User: The target is adenylate kinase from Actinomycetes.

Target sequence: MMKRIAILGRGGAGKSTLASYLATRYKLPVFELDQYFWDEDLTPTPVDQWNIIHQQIISEPEWIIDGDLGVYDTKLLERLKAADTVILLDFSARVCSMRALRRSPENLEFWKWILRYRRDSLPRIMAACAHPEVQAHIYRFCAPAELDNFLENLR

Starting minibinder sequence: DIEVLLDFFEQFVRIAQADPPDEDTIDLIAYVERRLERLLRRNPGRSSPRSLRRFRRLKRIFLAIVAAQ

Structure prediction before any mutation:
Amino acid sequence: MMKRIAILGRGGAGKSTLASYLATRYKLPVFELDQYFWDEDLTPTPVDQWNIIHQQIISEPEWIIDGDLGVYDTKLLERLKAADTVILLDFSARVCSMRALRRSPENLEFWKWILRYRRDSLPRIMAACAHPEVQAHIYRFCAPAELDNFLENLR
Amino acid sequence: DIEVLLDFFEQFVRIAQADPPDEDTIDLIAYVERRLERLLRRNPGRSSPRSLRRFRRLKRIFLAIVAAQ
């Protein structure tokens, strides 16, 4: 049923956990964008290289793309055009921050991203989801319980 | 840990000070502030006078940010 799934959300939302769950359930390959976009020094991949890598990933017939590159996400619209399903984990800064605190210490830039997500990233995501060429089913979950209910009802 | 929460409170307050926060961010910072207040009240011997002054200063800054909204 779902074959090309884009998972979006700020840090701490639980994107990787969801990606792993769906990958196992539907036998889909997972592409975690941060592993392709950032080198070991946390330097962005050059734009021309990123365009090629991104196009190669979305050209696959089946995928889960786990990732939200925030202000660096120059290929968001192209990714959503290729998706049949978009899942946006739009949990509050409070939920995401408390989850991130339990996992590991994070730097100042991570916390800036979490706190500014609804002003900097969310409008761009919502606009991309509304684009006429995006025909994916759009699921936006504002609380973990909503996601849990969705997952319980999957076949 | 009170000192860990104080570090987070300071980081969040400084981010909100530099760039006006939305309601989502205010809710987070208020939650952390209330957690710290409760911990300090219930554990009066667990914090230094320096940590108490730090908390009160950051709380004052946060309240001023909220009032400006």
């Amino acid at each position: 049923m779902m074959k090309r799934i884009a998972i979006l959300g700020r840090g701490g939302a639980g994107k990787s956990t969801l990606a792993s769950y769906l990958a196992t359930r539907y036998k889909l390959p997972v592409f975690e964008l941060d592993q392709y976009f950032w080198d070991e020094d946390l330097t962005p991949t050059p734009v021309d290289q990123w365009n090629i890598i991104h196009q190669q990933i979305i050209s696959e017939p089946e995928w889960i793309i786990d990732g939200d590159l925030g202000v660096y996400d120059t290929k968001l619209l192209e990714r959503l055009k290729a998706a049949d399903t978009v899942i946006l984990l739009d949990f509050s800064a409070r939920v995401c921050s408390m989850r991130a605190l339990r996992r590991s210490p994070e730097n100042l830039e991570f916390w800036k991203w979490i706190l500014r997500y609804r002003r900097d990233s969310l409008p761009r995501i919502m606009a991309a989801c509304a684009h006429p060429e995006v025909q994916a089913h759009i699921y936006r979950f504002c609380a973990p319980a909503e996601l849990d209910n969705f997952l319980e009802n999957l076949r | 840990d009170i000192e860990v929460l104080l570090d987070f409170f300071e980081q969040f307050v400084r981010i909100a000070q530099a760039d006006p926060p939305d309601e989502d961010t205010i809710d987070l910072i208020a939650y952390v502030e209330r957690r710290l207040e409760r911990l300090l009240r219930r554990n009066p011997g667990r914090s230094s006078p320096r940590s108490l002054r730090r908390f009160r200063r950051l709380k004052r800054i946060f309240l001023a940010i909220v009032a400006a909204q």

Reply: All the structures and outcomes here are model predictions, untested by experiment.

User: What happens with Phe8→Tyr and Tyr31→Leu in the binder?

Reply: The design underperforms the starting reference badly in silico. Phe8 on helix 1 originally rests against target Leu101 and Trp111, and Tyr31 on helix 2 against target Arg94 and Met98. The variant has no reliable pose. A hydroxyl may be unwelcome in the first, greasy patch, but either replacement could be responsible.

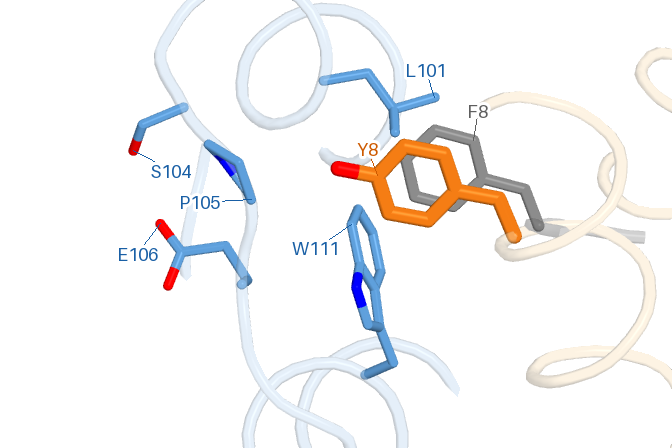
Phe8→Tyr near target Leu101 and Trp111, with the old side chain gray, the new one orange and target residues blue. In every panel, a dashed line is a polar contact in that particular model; the text goes by what most predictions agree on, which may be fewer bonds.

User: How about Asp22→Gln with Thr25→Phe?

Reply: This pair also underperforms by a wide margin in silico. Asp22, in a loop, only grazes the target, while Thr25 on helix 2 touches target Leu115 and hydrogen-bonds to its backbone. Phenylalanine cannot make that side-chain bond, though the uncertain pose leaves the cause unresolved.

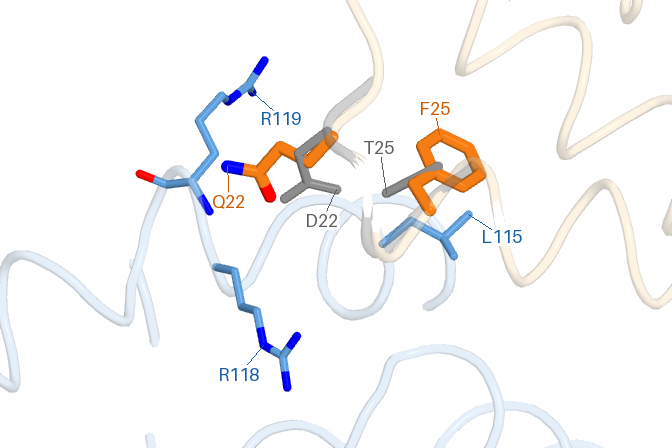
Asp22→Gln and Thr25→Phe beside target Leu115, Arg118 and Arg119.

User: And Leu28→Gln alone?

Reply: It falls far below the reference in silico. Leu28 on helix 2 nestles against target Ala93, Arg94, Ser97 and Leu115, whereas the glutamine design finds no dependable placement. Burying a polar amide there probably costs more than it returns.

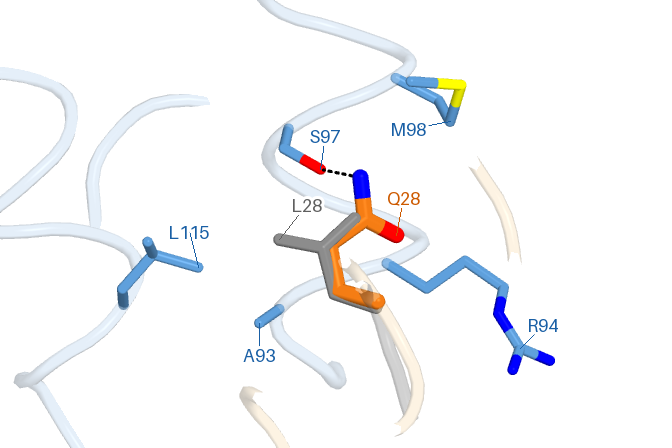
Leu28→Gln with target Ala93, Arg94, Ser97 and Leu115.

User: What does Ile2→Phe do?

Reply: It outperforms the reference in silico and is carried forward. Neither side chain at this helix 1 position keeps steady contact with the target, so the contacts do not explain the gain.

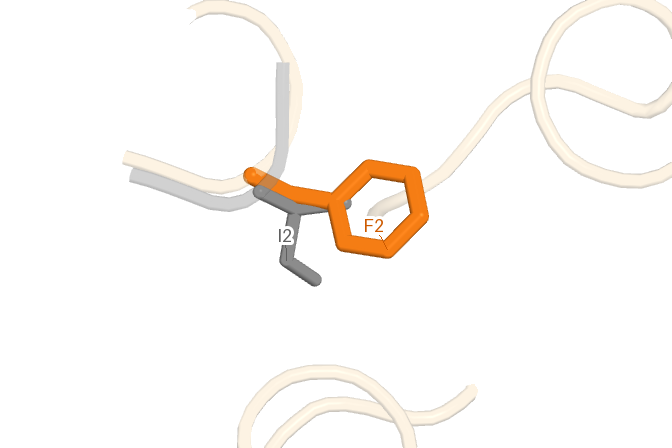
Ile2→Phe, with no target residue near enough to draw.

User: With Phe2 in place, how does Thr25→Tyr fare?

Reply: In silico, it underperforms. Tyrosine still leans on target Leu115 but loses threonine's hydrogen bond to that backbone. Its hydroxyl, at the far end of a ring, is presumably too distant to substitute.

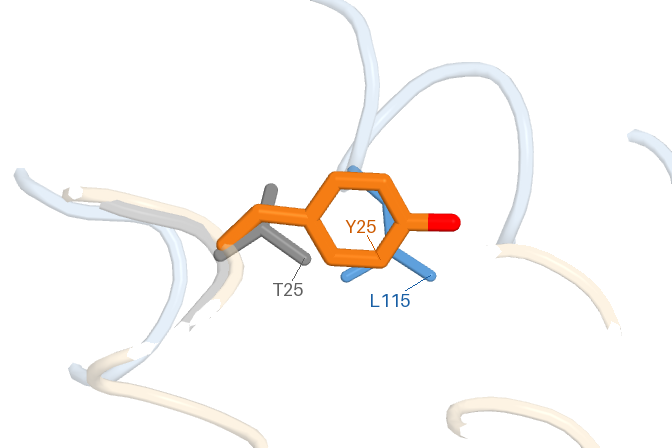
Thr25→Tyr next to target Leu115.

User: What about Leu63→Arg?

Reply: The design is about level with the reference in silico, and Leu63 stays. This helix 3 position has no lasting target contact with either residue, which may be why it tolerates a charge.

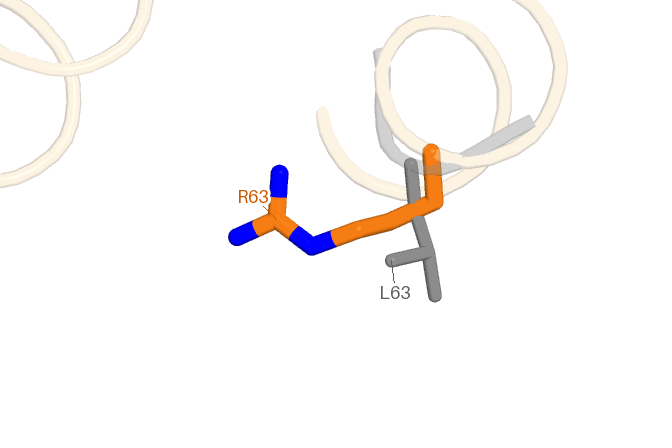
Leu63→Arg, with no target residue within drawing range.

User: Next, Asp24→Trp together with Leu28→Phe?

Reply: Together they underperform heavily in silico. Asp24 on helix 2 forms salt bridges with target Arg10 and Arg118 and hydrogen-bonds to the Ala93 backbone. Tryptophan packs against those residues and bonds to the target's Phe91 backbone instead, but cannot pair charges. Phe28 trades target Ala93 and Arg94 for Cys96, and binder Asp27 loses its salt bridge to Arg94. The new packing seems poor compensation, although the two effects cannot be separated.

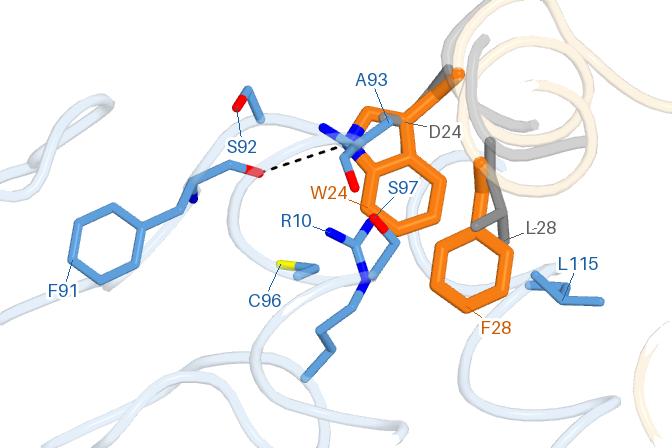
Asp24→Trp and Leu28→Phe among target Arg10, Phe91, Ala93, Cys96 and Leu115.

User: How do Ile15→Tyr and Tyr31→Lys compare?

Reply: They greatly underperform the reference in silico. Ile15 on helix 1 fits among target Leu108, Trp111, Lys112 and Leu115, and the variant cannot be placed with confidence. Tyrosine might crowd that site, or Lys31 might be repelled by target Arg94.

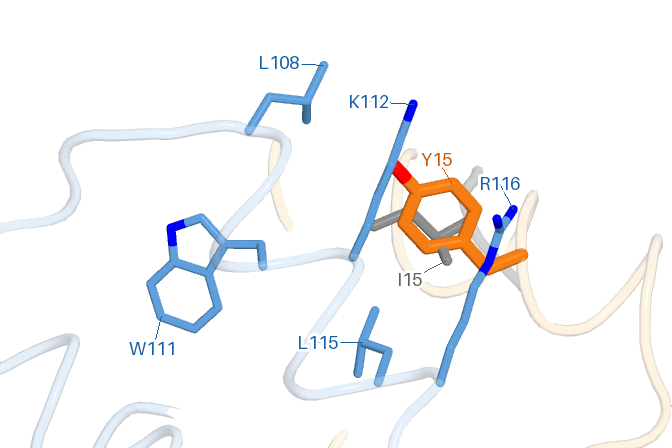
Ile15→Tyr amid target Leu108, Trp111, Lys112 and Leu115.

User: What is the result of Thr25→Leu?

Reply: Leucine underperforms threonine in silico. Packing on target Leu115 survives, but the backbone hydrogen bond goes, as does the salt bridge from binder Asp19 to target Arg116. Taken with the tyrosine design, this suggests that position 25 suits a short side chain with a hydroxyl.

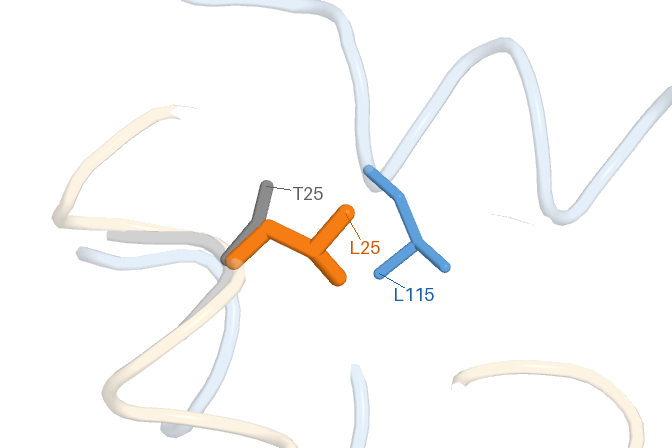
Thr25→Leu alongside target Leu115.

User: And Gln11→Ser?

Reply: There is little change in silico, and the reference stands. Gln11 on helix 1 merely brushes target Leu108 and Trp111, and serine makes no steady contact. Binder Leu28 also slips off target Leu115, at no evident cost.

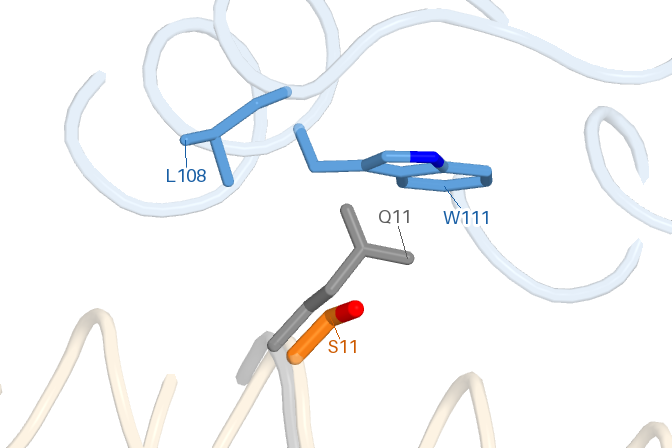
Gln11→Ser near target Leu108 and Trp111.

User: What comes of Leu28→Val with Tyr31→Phe?

Reply: The combination underperforms in silico. Valine keeps target Ala93, Arg94 and Leu115 but misses Ser97, while Phe31 retains tyrosine's contacts with target Arg94 and Met98. Binder Asp24 stops packing on target Arg118. Valine's branched shape, which helices disfavor, could matter, as could the missing hydroxyl at 31.

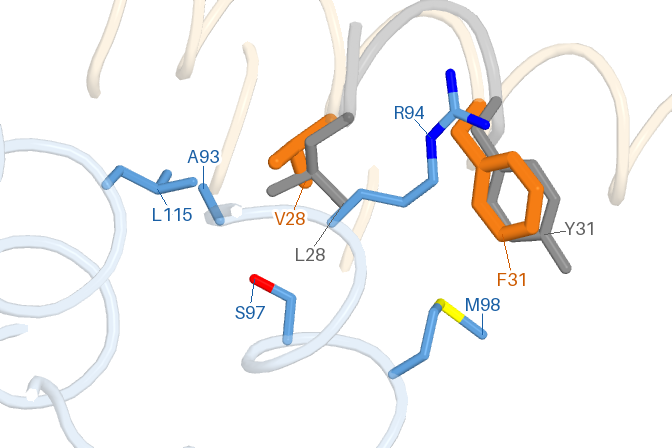
Leu28→Val and Tyr31→Phe facing target Ala93, Arg94, Ser97, Met98 and Leu115.

User: How about Ile15→Asp and Val32→Asn?

Reply: In silico this design underperforms severely, and its pose is unreliable. Val32 on helix 2 only skims target Met98, whereas Ile15 lies in a largely hydrophobic site. A charge against target Leu108, Trp111 and Leu115 is a plausible cause, though Asn32 may contribute.

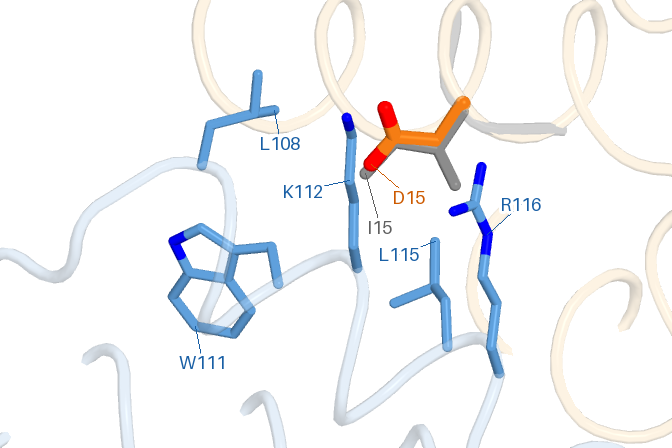
Ile15→Asp, laid onto the earlier design's pose, with target Leu108, Trp111, Lys112 and Leu115.

User: What does Asp24→Glu give?

Reply: It underperforms the reference in silico. Glutamate keeps the salt bridges to target Arg10 and Arg118 and the bond to the Ala93 backbone, but no longer packs on Arg118. Binder Asp27 loses its bridge to target Arg94, and Leu28 leaves target Leu115. The extra methylene may nudge helix 2, so length appears to matter as well as charge.

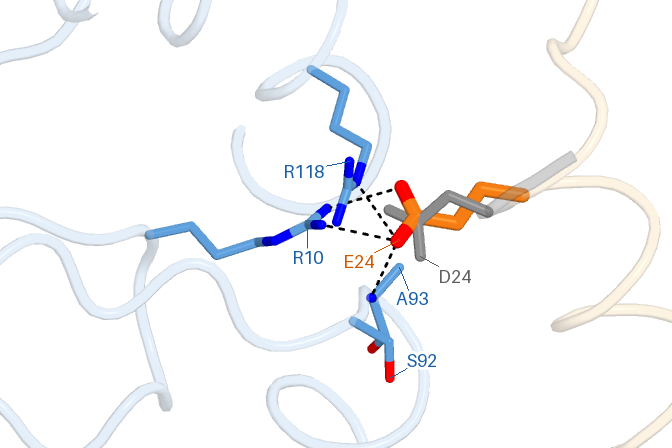
Asp24→Glu with target Arg10, Ser92, Ala93 and Arg118.

User: And Leu28→Arg?

Reply: Arginine underperforms leucine dramatically in silico, leaving no trustworthy pose. It would put a long, positive side chain where leucine packs beside target Arg94. As with glutamine, a polar group seems ill suited to this enclosed spot.

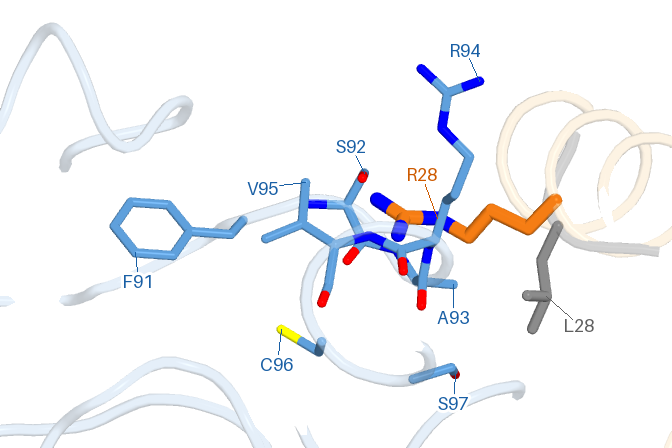
Leu28→Arg, overlaid on the earlier design's pose, near target Ala93, Arg94 and Ser97.

User: What happens with Phe12→Leu?

Reply: This design outperforms the reference in silico and takes its place. Phe12 on helix 1 touches target Trp111 and Leu115, while leucine keeps only Leu115. Binder Leu28 also loses contact with Leu115. A smaller hydrophobic group may sit more comfortably, but the contacts alone do not account for the improvement.

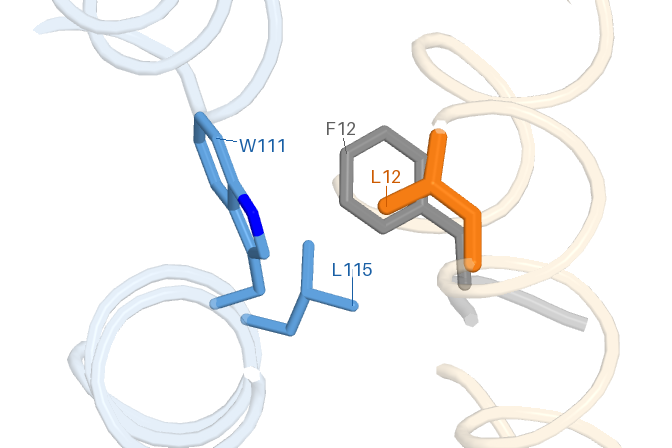
Phe12→Leu beside target Trp111 and Leu115.

User: Building on Phe2 and Leu12, what about Phe8→Ile with Asp27→Glu?

Reply: The pair underperforms in silico. Ile8 still meets target Leu101 and Trp111, but Glu27 on helix 2 only grazes target Arg94, where aspartate forms a salt bridge. Binder Leu12 and Leu28 gain contact with target Trp111, Tyr31 reaches target Leu101, and Arg34 moves clear of the like-charged target Arg94. Losing the bridge or the aromatic ring may outweigh all that.

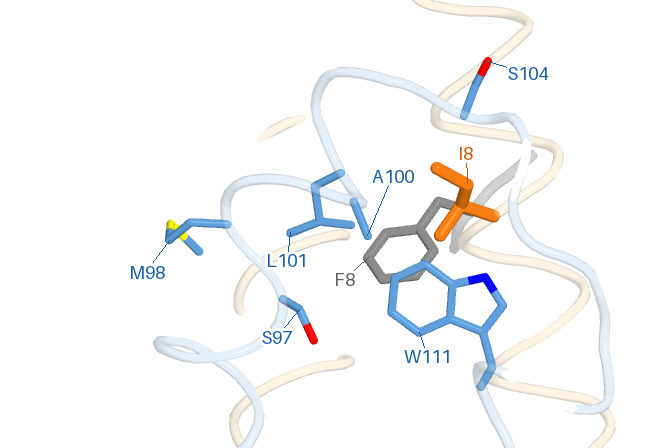
Phe8→Ile near target Met98, Leu101 and Trp111.

User: How does Asp19→Glu do?

Reply: It roughly matches the reference in silico, so Asp19 remains. Both acids form salt bridges with target Arg116 and Arg119. This loop position probably absorbs extra length more easily than helical position 24.

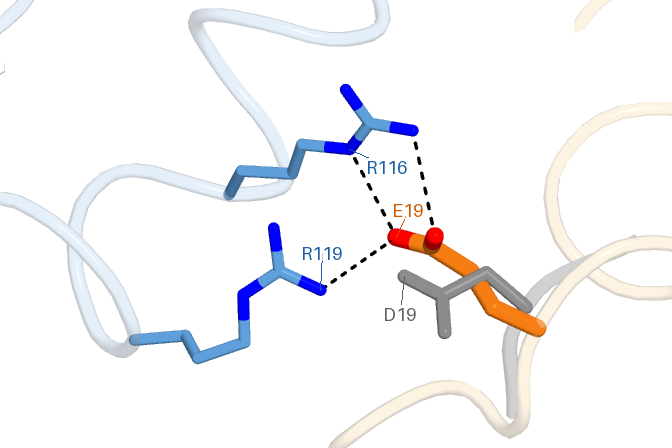
Asp19→Glu with target Arg116 and Arg119.

User: And Asp22→Gln by itself?

Reply: On its own it underperforms in silico. Aspartate lightly touches target Leu115 and Arg118, whereas glutamine packs on target Arg119, and binder Asp27 loses its bridge to target Arg94. A negative charge near these arginines may help even without a direct salt bridge.

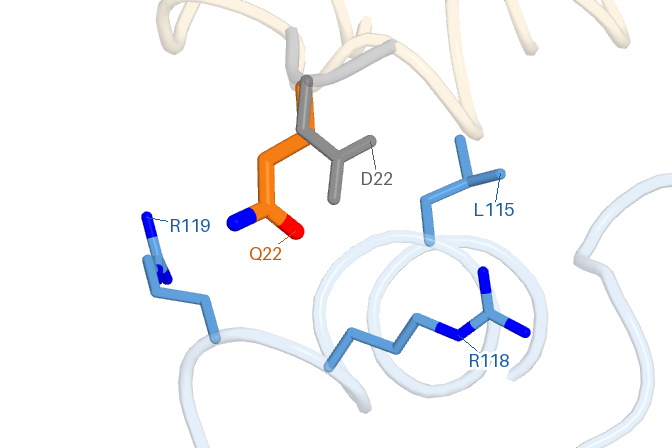
Asp22→Gln near target Leu115, Arg118 and Arg119.

User: What about Thr25→Ser with Leu28→Ala?

Reply: The design outperforms the reference in silico, and both replacements are kept. In that reference, Thr25 packs on target Leu115 but no longer bonds to its backbone, and serine makes both contacts. Ala28 keeps target Ala93 and Arg94 while giving up Ser97. Binder Asp19 gains packing on target Arg116, and Asp24 leaves target Ser92. Smaller side chains may let helix 2 settle better, but neither replacement can be credited alone.

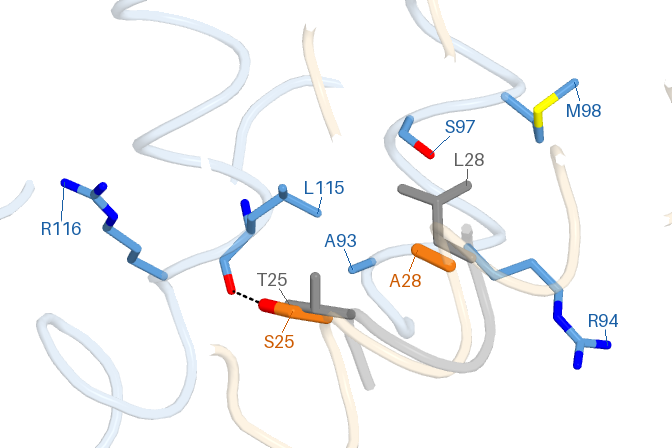
Thr25→Ser and Leu28→Ala with target Ala93, Arg94, Ser97 and Leu115.

User: Which design is best overall?

Reply: That last one, carrying Ile2→Phe, Phe12→Leu, Thr25→Ser and Leu28→Ala. It far outperforms the starting design in silico, and its interface is predicted with confidence.

Final sequence: DFEVLLDFFEQLVRIAQADPPDEDSIDAIAYVERRLERLLRRNPGRSSPRSLRRFRRLKRIFLAIVAAQ

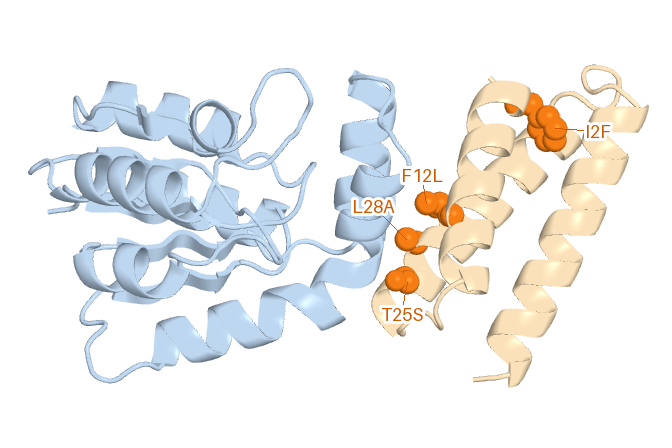
The final complex, with the target pale blue, the binder pale orange and side chains that differ from the start as orange spheres.

User: So what does this target want from a binder?

Reply: The predictions favor a hydrophobic face on helix 1, with Phe8, Leu12 and Ile15 covering target Leu101, Leu108, Trp111 and Leu115. They also favor acids facing the target's arginines: aspartate or glutamate at 19 for Arg116 and Arg119, Asp24 for Arg10 and Arg118, Asp27 for Arg94, and Asp22 nearby.

On helix 2, the preferred arrangement has a small hydroxyl residue at 25 for the target's Leu115 backbone, a nonpolar residue at 28, and Tyr31 against target Arg94 and Met98. Alanine at 28 with serine at 25 does best. Phe2 helps for reasons the contacts leave open.

The predictions argue against polar or charged residues at 28, larger side chains at 24 and 25, and neutralizing Asp22. Designs that alter 8, 15, 27 or 31 also fare worse, though only as paired replacements, so those preferences are less certain.